A tryptophan on one of the target's helices offers a binder a broad aromatic face and a ring NH that can donate a hydrogen bond. Around it and beyond it lie charged side chains, hydrophobic patches and a few loops. The target is a response regulatory domain-containing protein from the Patescibacteria group, and the binder is a helical minibinder of 74 residues.

Target sequence: MTKNPEKISRVILVIEDDEPTREAILWKLNKSGYQGDSAGDGIAGLEMLKQKQYSGVLLDLRMPRGDGYYFMEEKNKDQELKKVPVIVFSNFSQPEFVNRSLELGAKGYLVKAQHSVDQIVEELTNCLENGICSIDR

Starting binder: NLLRRYRRAVRRARRRYRQAYRRRLRNFRRNGRRDNRDQFYEDIYELYRHYNRQLEQLYQRYQQQLRRLRRRRQ

Predicted complex (target, then binder):
Amino acid sequence: MTKNPEKISRVILVIEDDEPTREAILWKLNKSGYQGDSAGDGIAGLEMLKQKQYSGVLLDLRMPRGDGYYFMEEKNKDQELKKVPVIVFSNFSQPEFVNRSLELGAKGYLVKAQHSVDQIVEELTNCLENGICSIDR
Amino acid sequence: NLLRRYRRAVRRARRRYRQAYRRRLRNFRRNGRRDNRDQFYEDIYELYRHYNRQLEQLYQRYQQQLRRLRRRRQ
Repeated sequence: MTKNPEKISRVILVIEDDEPTREAILWKLNKSGYQGDSAGDGIAGLEMLKQKQYSGVLLDLRMPRGDGYYFMEEKNKDQELKKVPVIVFSNFSQPEFVNRSLELGAKGYLVKAQHSVDQIVEELTNCLENGICSIDR
Repeated sequence: NLLRRYRRAVRRARRRYRQAYRRRLRNFRRNGRRDNRDQFYEDIYELYRHYNRQLEQLYQRYQQQLRRLRRRRQ
């Protein structure tokens, strides 16, 4: 059964300062049929977003240079980049972080400690493909 | 003072995480002639999960200490 009759090349941008974690997420994305690119901070992530079309962004909030709030604020200023969905990926579950991310347009919010790498990829792809986006508390 | 203690605790947690990652990487390189990549990346991510759990706990404690300090000023 051809559930995917047209081959949609899906490229996901992972913005996370921890290189081993970027590699783990990219590996699992590739195993799930996605292409992945990564950046180590929000500034590098914005540069990449301008150079290539992405289906979505998995975005860490806390990074040394250009954090996730900076990334979303700058992305929101560009009418084309604004359209690219963002799923936040954070070590914080407090309402202030969740609410601020949603106010900035995040489609989902995943708390790192609550998910295996397989669950992160599953939640991300479900959000992008089916519009069912998790907002962890 | 509270901020400095919090930052120092975060740095210690990150250092322990990096050390654990380096041990796993060395073991993988030594024994990784076969296709264990899925398990390696699962293990690496589990280290990262543990580290992030520690970061969340440190942040919560720091916020509680700030709230207590603010109450004492009254």

All structures here are predicted, and each effect comes from comparing computed interfaces, with nothing measured in the laboratory.

The binder's second helix makes most of the contacts, running from that tryptophan, Trp27, past the target's Lys112 and Ala113 to its Phe92 and Phe97. The first helix adds contacts with the target's Asp18 and Pro20. Each design below makes one substitution in the binder and is compared with the working design, the best so far, which is initially the starting sequence.

The first design, D38T, is neutral in the calculation. The binder's Asp38, on the second helix, hydrogen-bonds to the target's Trp27 and forms salt bridges with its Lys28 and Lys31. Threonine keeps the hydrogen bond but has no charge to offer the lysines. The salt bridges appear dispensable when that bond survives, and the working design keeps aspartate.

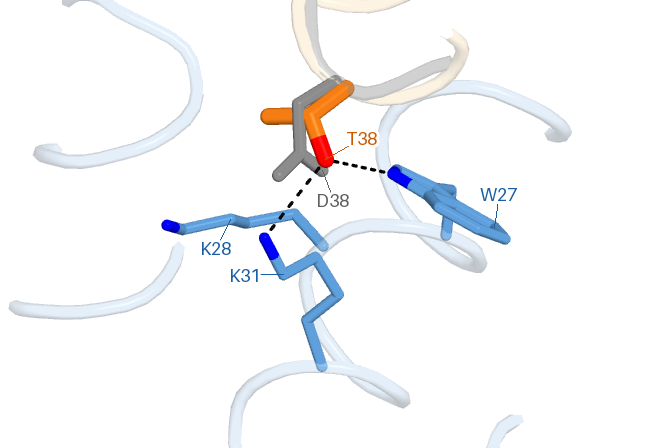
D38T beside the target's Trp27, Lys28 and Lys31, with the old side chain in gray, the new one in orange and target residues in blue. The close-ups each come from a single predicted structure, whose polar contacts are dashed; some don't hold up in repeat predictions, and the text doesn't count them.

D38W, at the same position, is strongly disfavored by the calculation. The new tryptophan lies against the target's Trp27 and Lys28, but the aspartate's hydrogen bond and salt bridges are gone, as is the salt bridge from the binder's Glu42 to Lys28. Nonpolar bulk seems a poor exchange for these polar contacts.

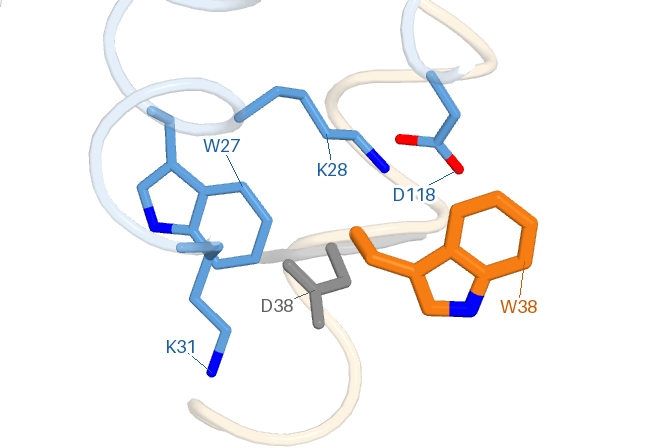
D38W with the target's Trp27, Lys28, Lys31 and Asp118.

The calculation disfavors R49S. Midway along the second helix, the binder's Arg49 rests against the target's Ala113 and His115 and hydrogen-bonds to their backbone. Serine only grazes the target's Lys112 and Ala113. Backbone carbonyls are good acceptors for a guanidinium group, and serine is probably too short to reach them.

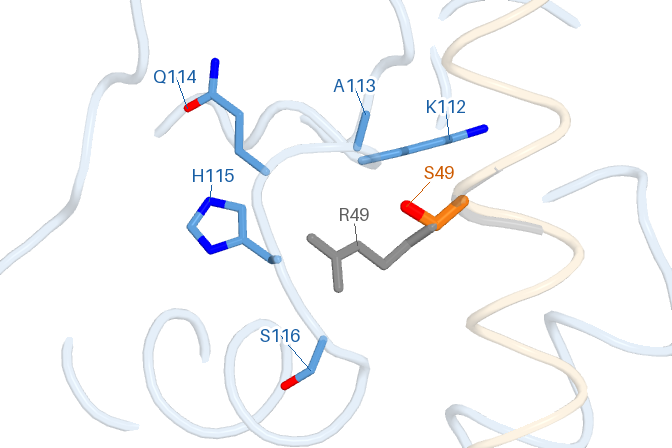
R49S with the target's stretch from Lys112 to Ser116.

With D38E, the calculation shows no clear preference. Glutamate retains the binder's negative charge and the salt bridge to the target's Lys28. It loses the link to Lys31 and leans on Trp27 without hydrogen-bonding to it. Taken with the threonine result, this suggests that either a hydrogen bond or a charge pair can serve here. Aspartate stays.

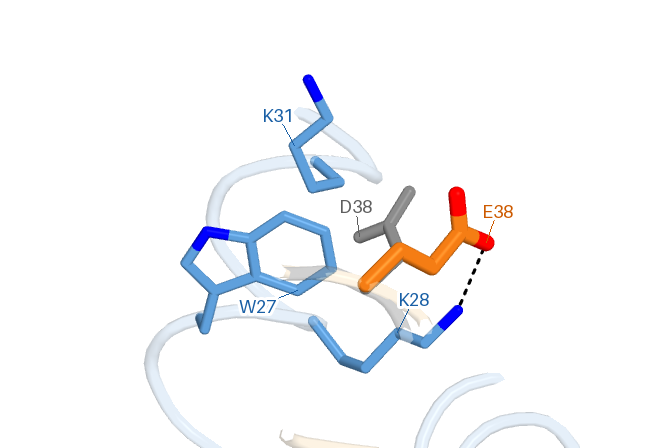
D38E with the target's Trp27, Lys28 and Lys31.

Y59W also comes out neutral. Toward the far end of the second helix, the binder's Tyr59 sits against the target's Phe92, Gln94 and Phe97. Tryptophan keeps both phenylalanines and lets go of the glutamine. Either ring seems able to cover this aromatic patch, and the larger one brings no predicted gain.

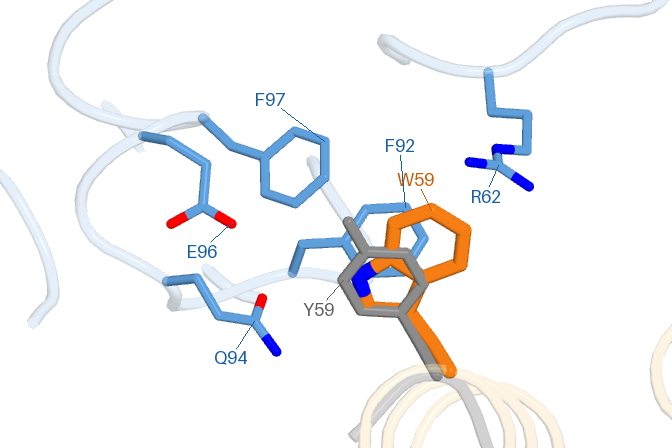
Y59W with the target's Phe92, Gln94, Glu96 and Phe97.

R49G is heavily disfavored by the calculation. Glycine makes no lasting contact with the target, so the arginine's hydrogen bonds and its contact with the target's Ala113 and His115 all disappear. The penalty exceeds that of serine, plausibly because nothing remains to touch the surface and because glycine tends to loosen a helix.

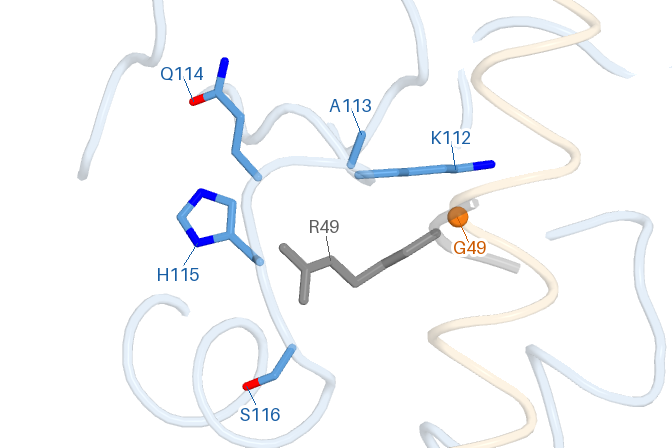
R49G with the target's Lys112, Ala113, Gln114, His115 and Ser116.

Y45F leaves the calculated outcome essentially unchanged. The binder's Tyr45, central to the second helix, nestles among the target's Thr21, Phe89, Ser116 and Val117. Phenylalanine keeps these neighbors and adds Ile25 and Ile120, while the binder's Arg49 loses its close fit against the target's Ala113. This largely hydrophobic pocket appears to accept the ring with or without its hydroxyl. Tyrosine is retained.

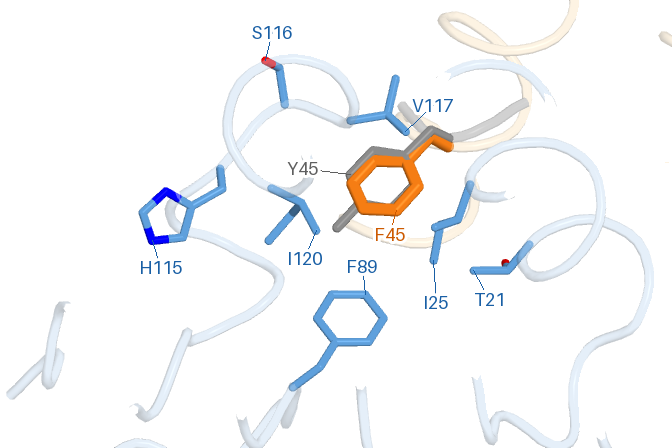
Y45F with the target's Thr21, Ile25, Phe89, Ser116, Val117 and Ile120.

The calculation is indifferent to E42M. The binder's Glu42, on the second helix, forms a salt bridge with the target's Lys28 but also lies near the like-charged Asp118. Methionine removes both the attraction and the repulsion and only brushes the target's Val117 and Asp118. The two effects may roughly cancel.

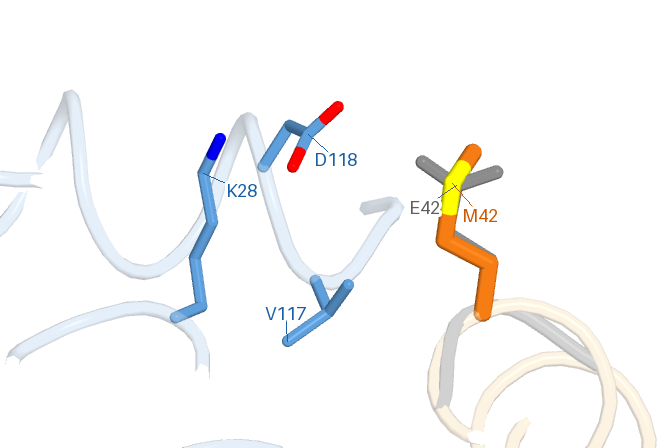
E42M with the target's Lys28, Val117 and Asp118.

Y48V is favored by the calculation. The binder's Tyr48 extends from the second helix to hydrogen-bond with the target's Glu16 and Lys112, touching Asp18, Thr21 and Phe89 as well. The much smaller valine contacts only the target's Pro20 and Thr21. Meanwhile, on the first helix, the binder's Tyr17 gains contact with Pro20, and its Tyr21 meets the target's Glu19 and hydrogen-bonds to it.

There are losses too: the binder's Asp38, Tyr45 and Arg49 give up, respectively, the salt bridge to the target's Lys28 and their close fit against Thr21 and Ala113. One reading is that the tyrosine crowded a charged recess, and that valine lets both helices settle around Pro20. This becomes the working design, and Val48 is carried forward.

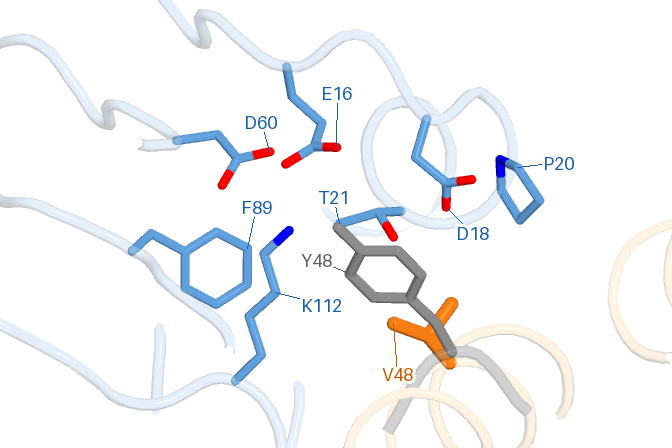
Y48V with the target's Glu16, Asp18, Pro20, Thr21, Phe89 and Lys112.

On this new background, E46K is neither favored nor disfavored. The binder's Glu46, on the second helix, only skims the target's Ser116, and lysine finds no consistent partner. The binder's Arg49 also slips off Ser116. A charge reversal with so little effect suggests a position at the margin of the interface.

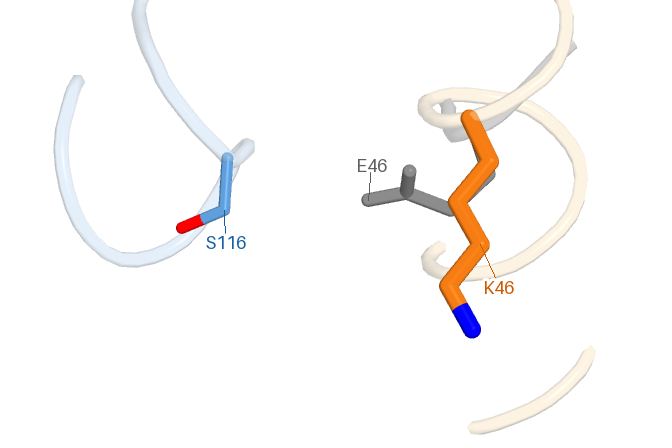
E46K near the target's Ser116.

R37L makes no appreciable difference to the calculation. The binder's Arg37, early in the second helix, lies against the target's Trp27, and leucine does the same, although the binder's Arg49 again loses touch with the target's Ser116. The tryptophan seems content with a hydrocarbon surface here, without needing the positive charge.

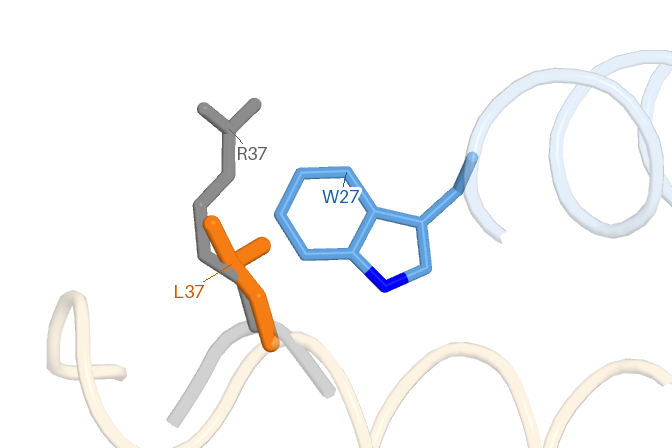
R37L beside the target's Trp27.

For Y41F, the result is again neutral. The binder's Tyr41 covers the target's Glu23, Ala24 and Trp27, and phenylalanine covers the same residues. The hydroxyl has no hydrogen-bonding partner on the target, so the ring probably does the work at this second-helix position.

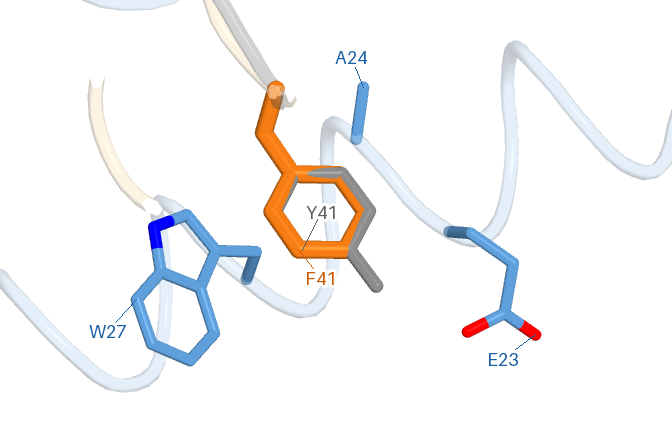
Y41F with the target's Glu23, Ala24 and Trp27.

Y45F, now made alongside Val48, draws even with the working design in the calculation. In this setting the binder's Tyr45 touches the target's Ala24, Ile25, Phe89, Ser116 and Val117. Phenylalanine trades Phe89 for Ile120 and keeps the rest. The two rings thus look interchangeable on both backgrounds, and tyrosine remains.

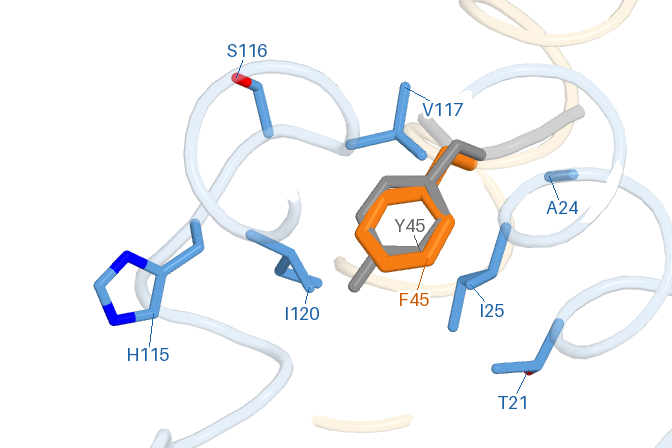
Y45F on the Val48 background, with the target's Ala24, Ile25, Ser116, Val117 and Ile120.

The calculation treats I44T as neutral. The binder's Ile44, on the second helix, rests on the target's Pro20. Threonine, branched like isoleucine but smaller and more polar, keeps that contact. The hydrogen bond from the binder's Tyr21 to the target's Glu19 is lost without evident cost.

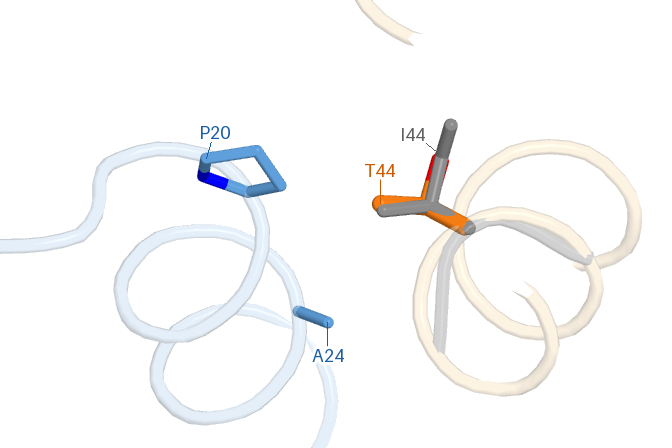
I44T with the target's Pro20 and Ala24.

D38I is disfavored by the calculation. In the working design, the binder's Asp38 touches and hydrogen-bonds to the target's Trp27 and forms a salt bridge with Lys31. Isoleucine keeps only nonpolar contact with Trp27. The binder's Arg37 also leaves that tryptophan, and its Arg49 leaves the target's Ser116. Across both backgrounds, the pattern suggests a need for polar contact: threonine and glutamate retain some and are tolerated, whereas tryptophan and isoleucine retain none and are penalized.

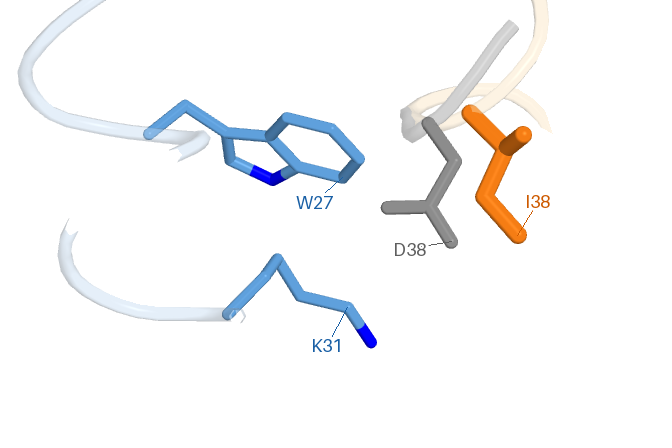
D38I with the target's Trp27 and Lys31.

The calculation strongly disfavors N52R. The binder's Asn52, on the second helix, fits against the target's Asn91, Lys112 and Ala113. Arginine reaches farther, forming salt bridges with the target's Glu16 and Asp18 and hydrogen bonds with Thr21 and Asn91. It also leaves Ala113 and brings its positive charge close to Lys112. That repulsion, along with the cost of burying a large charged group, may outweigh the new bonds. A longer list of contacts need not mean a better predicted interface.

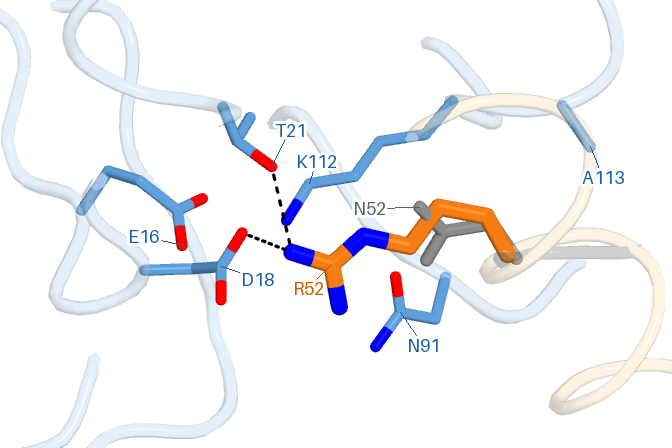
N52R with the target's Glu16, Asp18, Thr21, Asn91, Lys112 and Ala113.

Y21V has no clear effect in the calculation. On the first helix, the binder's Tyr21 hydrogen-bonds to the target's Glu19 and touches both it and Pro20, whereas valine reaches only Pro20. Elsewhere, the binder's Arg49 regains the target's Ala113 and its Val48 loses Pro20. As with I44T, the bond to Glu19 appears expendable, and the working design is unchanged.

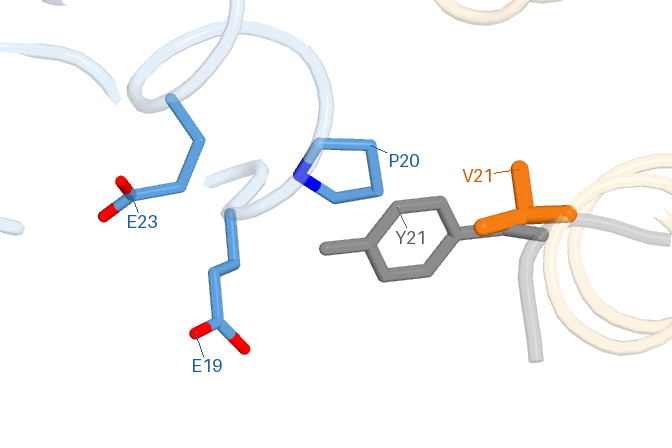
Y21V with the target's Glu19, Pro20 and Glu23.

N52S is favored by the calculation. Where the binder's asparagine touched the target's Asn91, Lys112 and Ala113 without a hydrogen bond, serine bonds to Asn91, stays against Ala113 and clears Lys112. Its neighbors gain as well: the binder's Arg49 settles on the target's Ala113, its Leu55 reaches Phe92, and its Glu56 hydrogen-bonds to the backbone of Ser93. A small polar side chain may let the helix sit closer to the target, which would also fit the penalty for arginine. Ser52 joins Val48 in the working design.

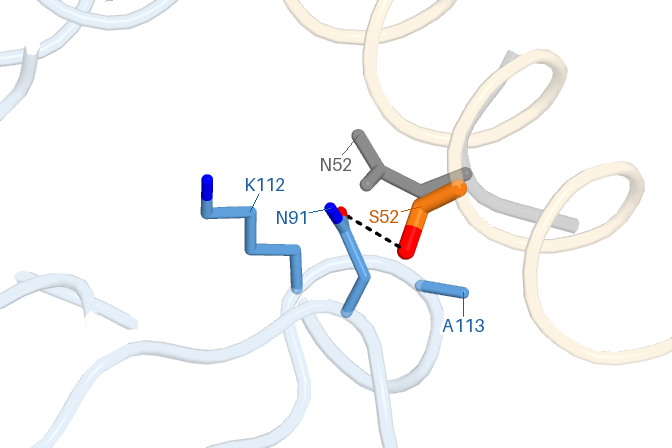
N52S with the target's Asn91, Lys112 and Ala113.

A13I is neutral by the calculation. Position 13 lies on the binder's first helix, and neither alanine nor isoleucine makes a sustained contact with the target. The added hydrophobic bulk has no target surface to cover, so alanine stays.

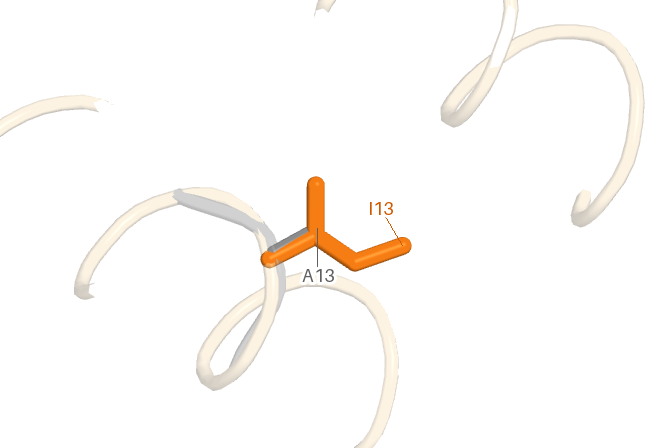
A13I, with no target residue close enough to be drawn.

The best design overall combines Y48V and N52S. The calculation strongly favors it over the starting binder, and its interface is predicted with confidence.

Final binder: NLLRRYRRAVRRARRRYRQAYRRRLRNFRRNGRRDNRDQFYEDIYELVRHYSRQLEQLYQRYQQQLRRLRRRRQ

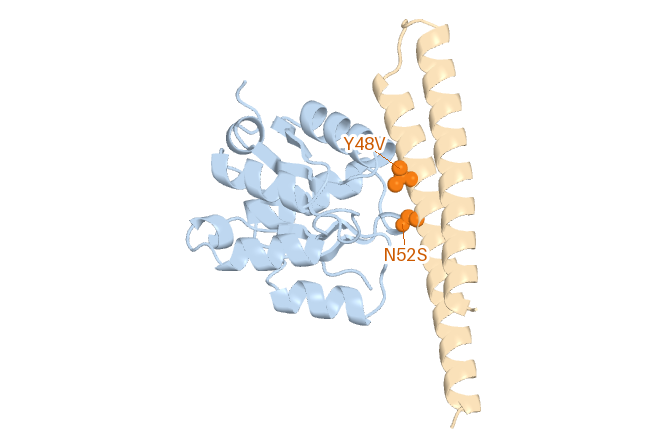
The final complex, with the target in pale blue, the binder in pale orange and the side chains changed by Y48V and N52S as orange spheres.

Against this target, the predictions favor a binder whose second helix carries long or aromatic side chains at several anchoring points and small ones at positions 48 and 52. Arginine is preferred at binder position 49, where it can reach the backbone of the target's Ala113 and His115. Position 38 calls for a polar side chain able to hydrogen-bond to the target's Trp27 or pair with a nearby lysine. Valine suits position 48, against the target's Pro20 and Thr21, and serine suits position 52, beside its Asn91 and Ala113.

Aromatic rings at binder positions 41, 45 and 59 cover, respectively, the target's Trp27, the pocket around Phe89 and Val117, and the patch formed by Phe92 and Phe97. The ring swaps tried there are all tolerated, though no nonaromatic residue is tested. Binder positions 13, 21, 37, 42, 44 and 46 each accept the substitution tried, without predicted gain. The predictions argue against shortening Arg49, placing a hydrophobic side chain at position 38, or filling the space near the target's Lys112 with tyrosine at 48 or arginine at 52, even when those larger residues add hydrogen bonds.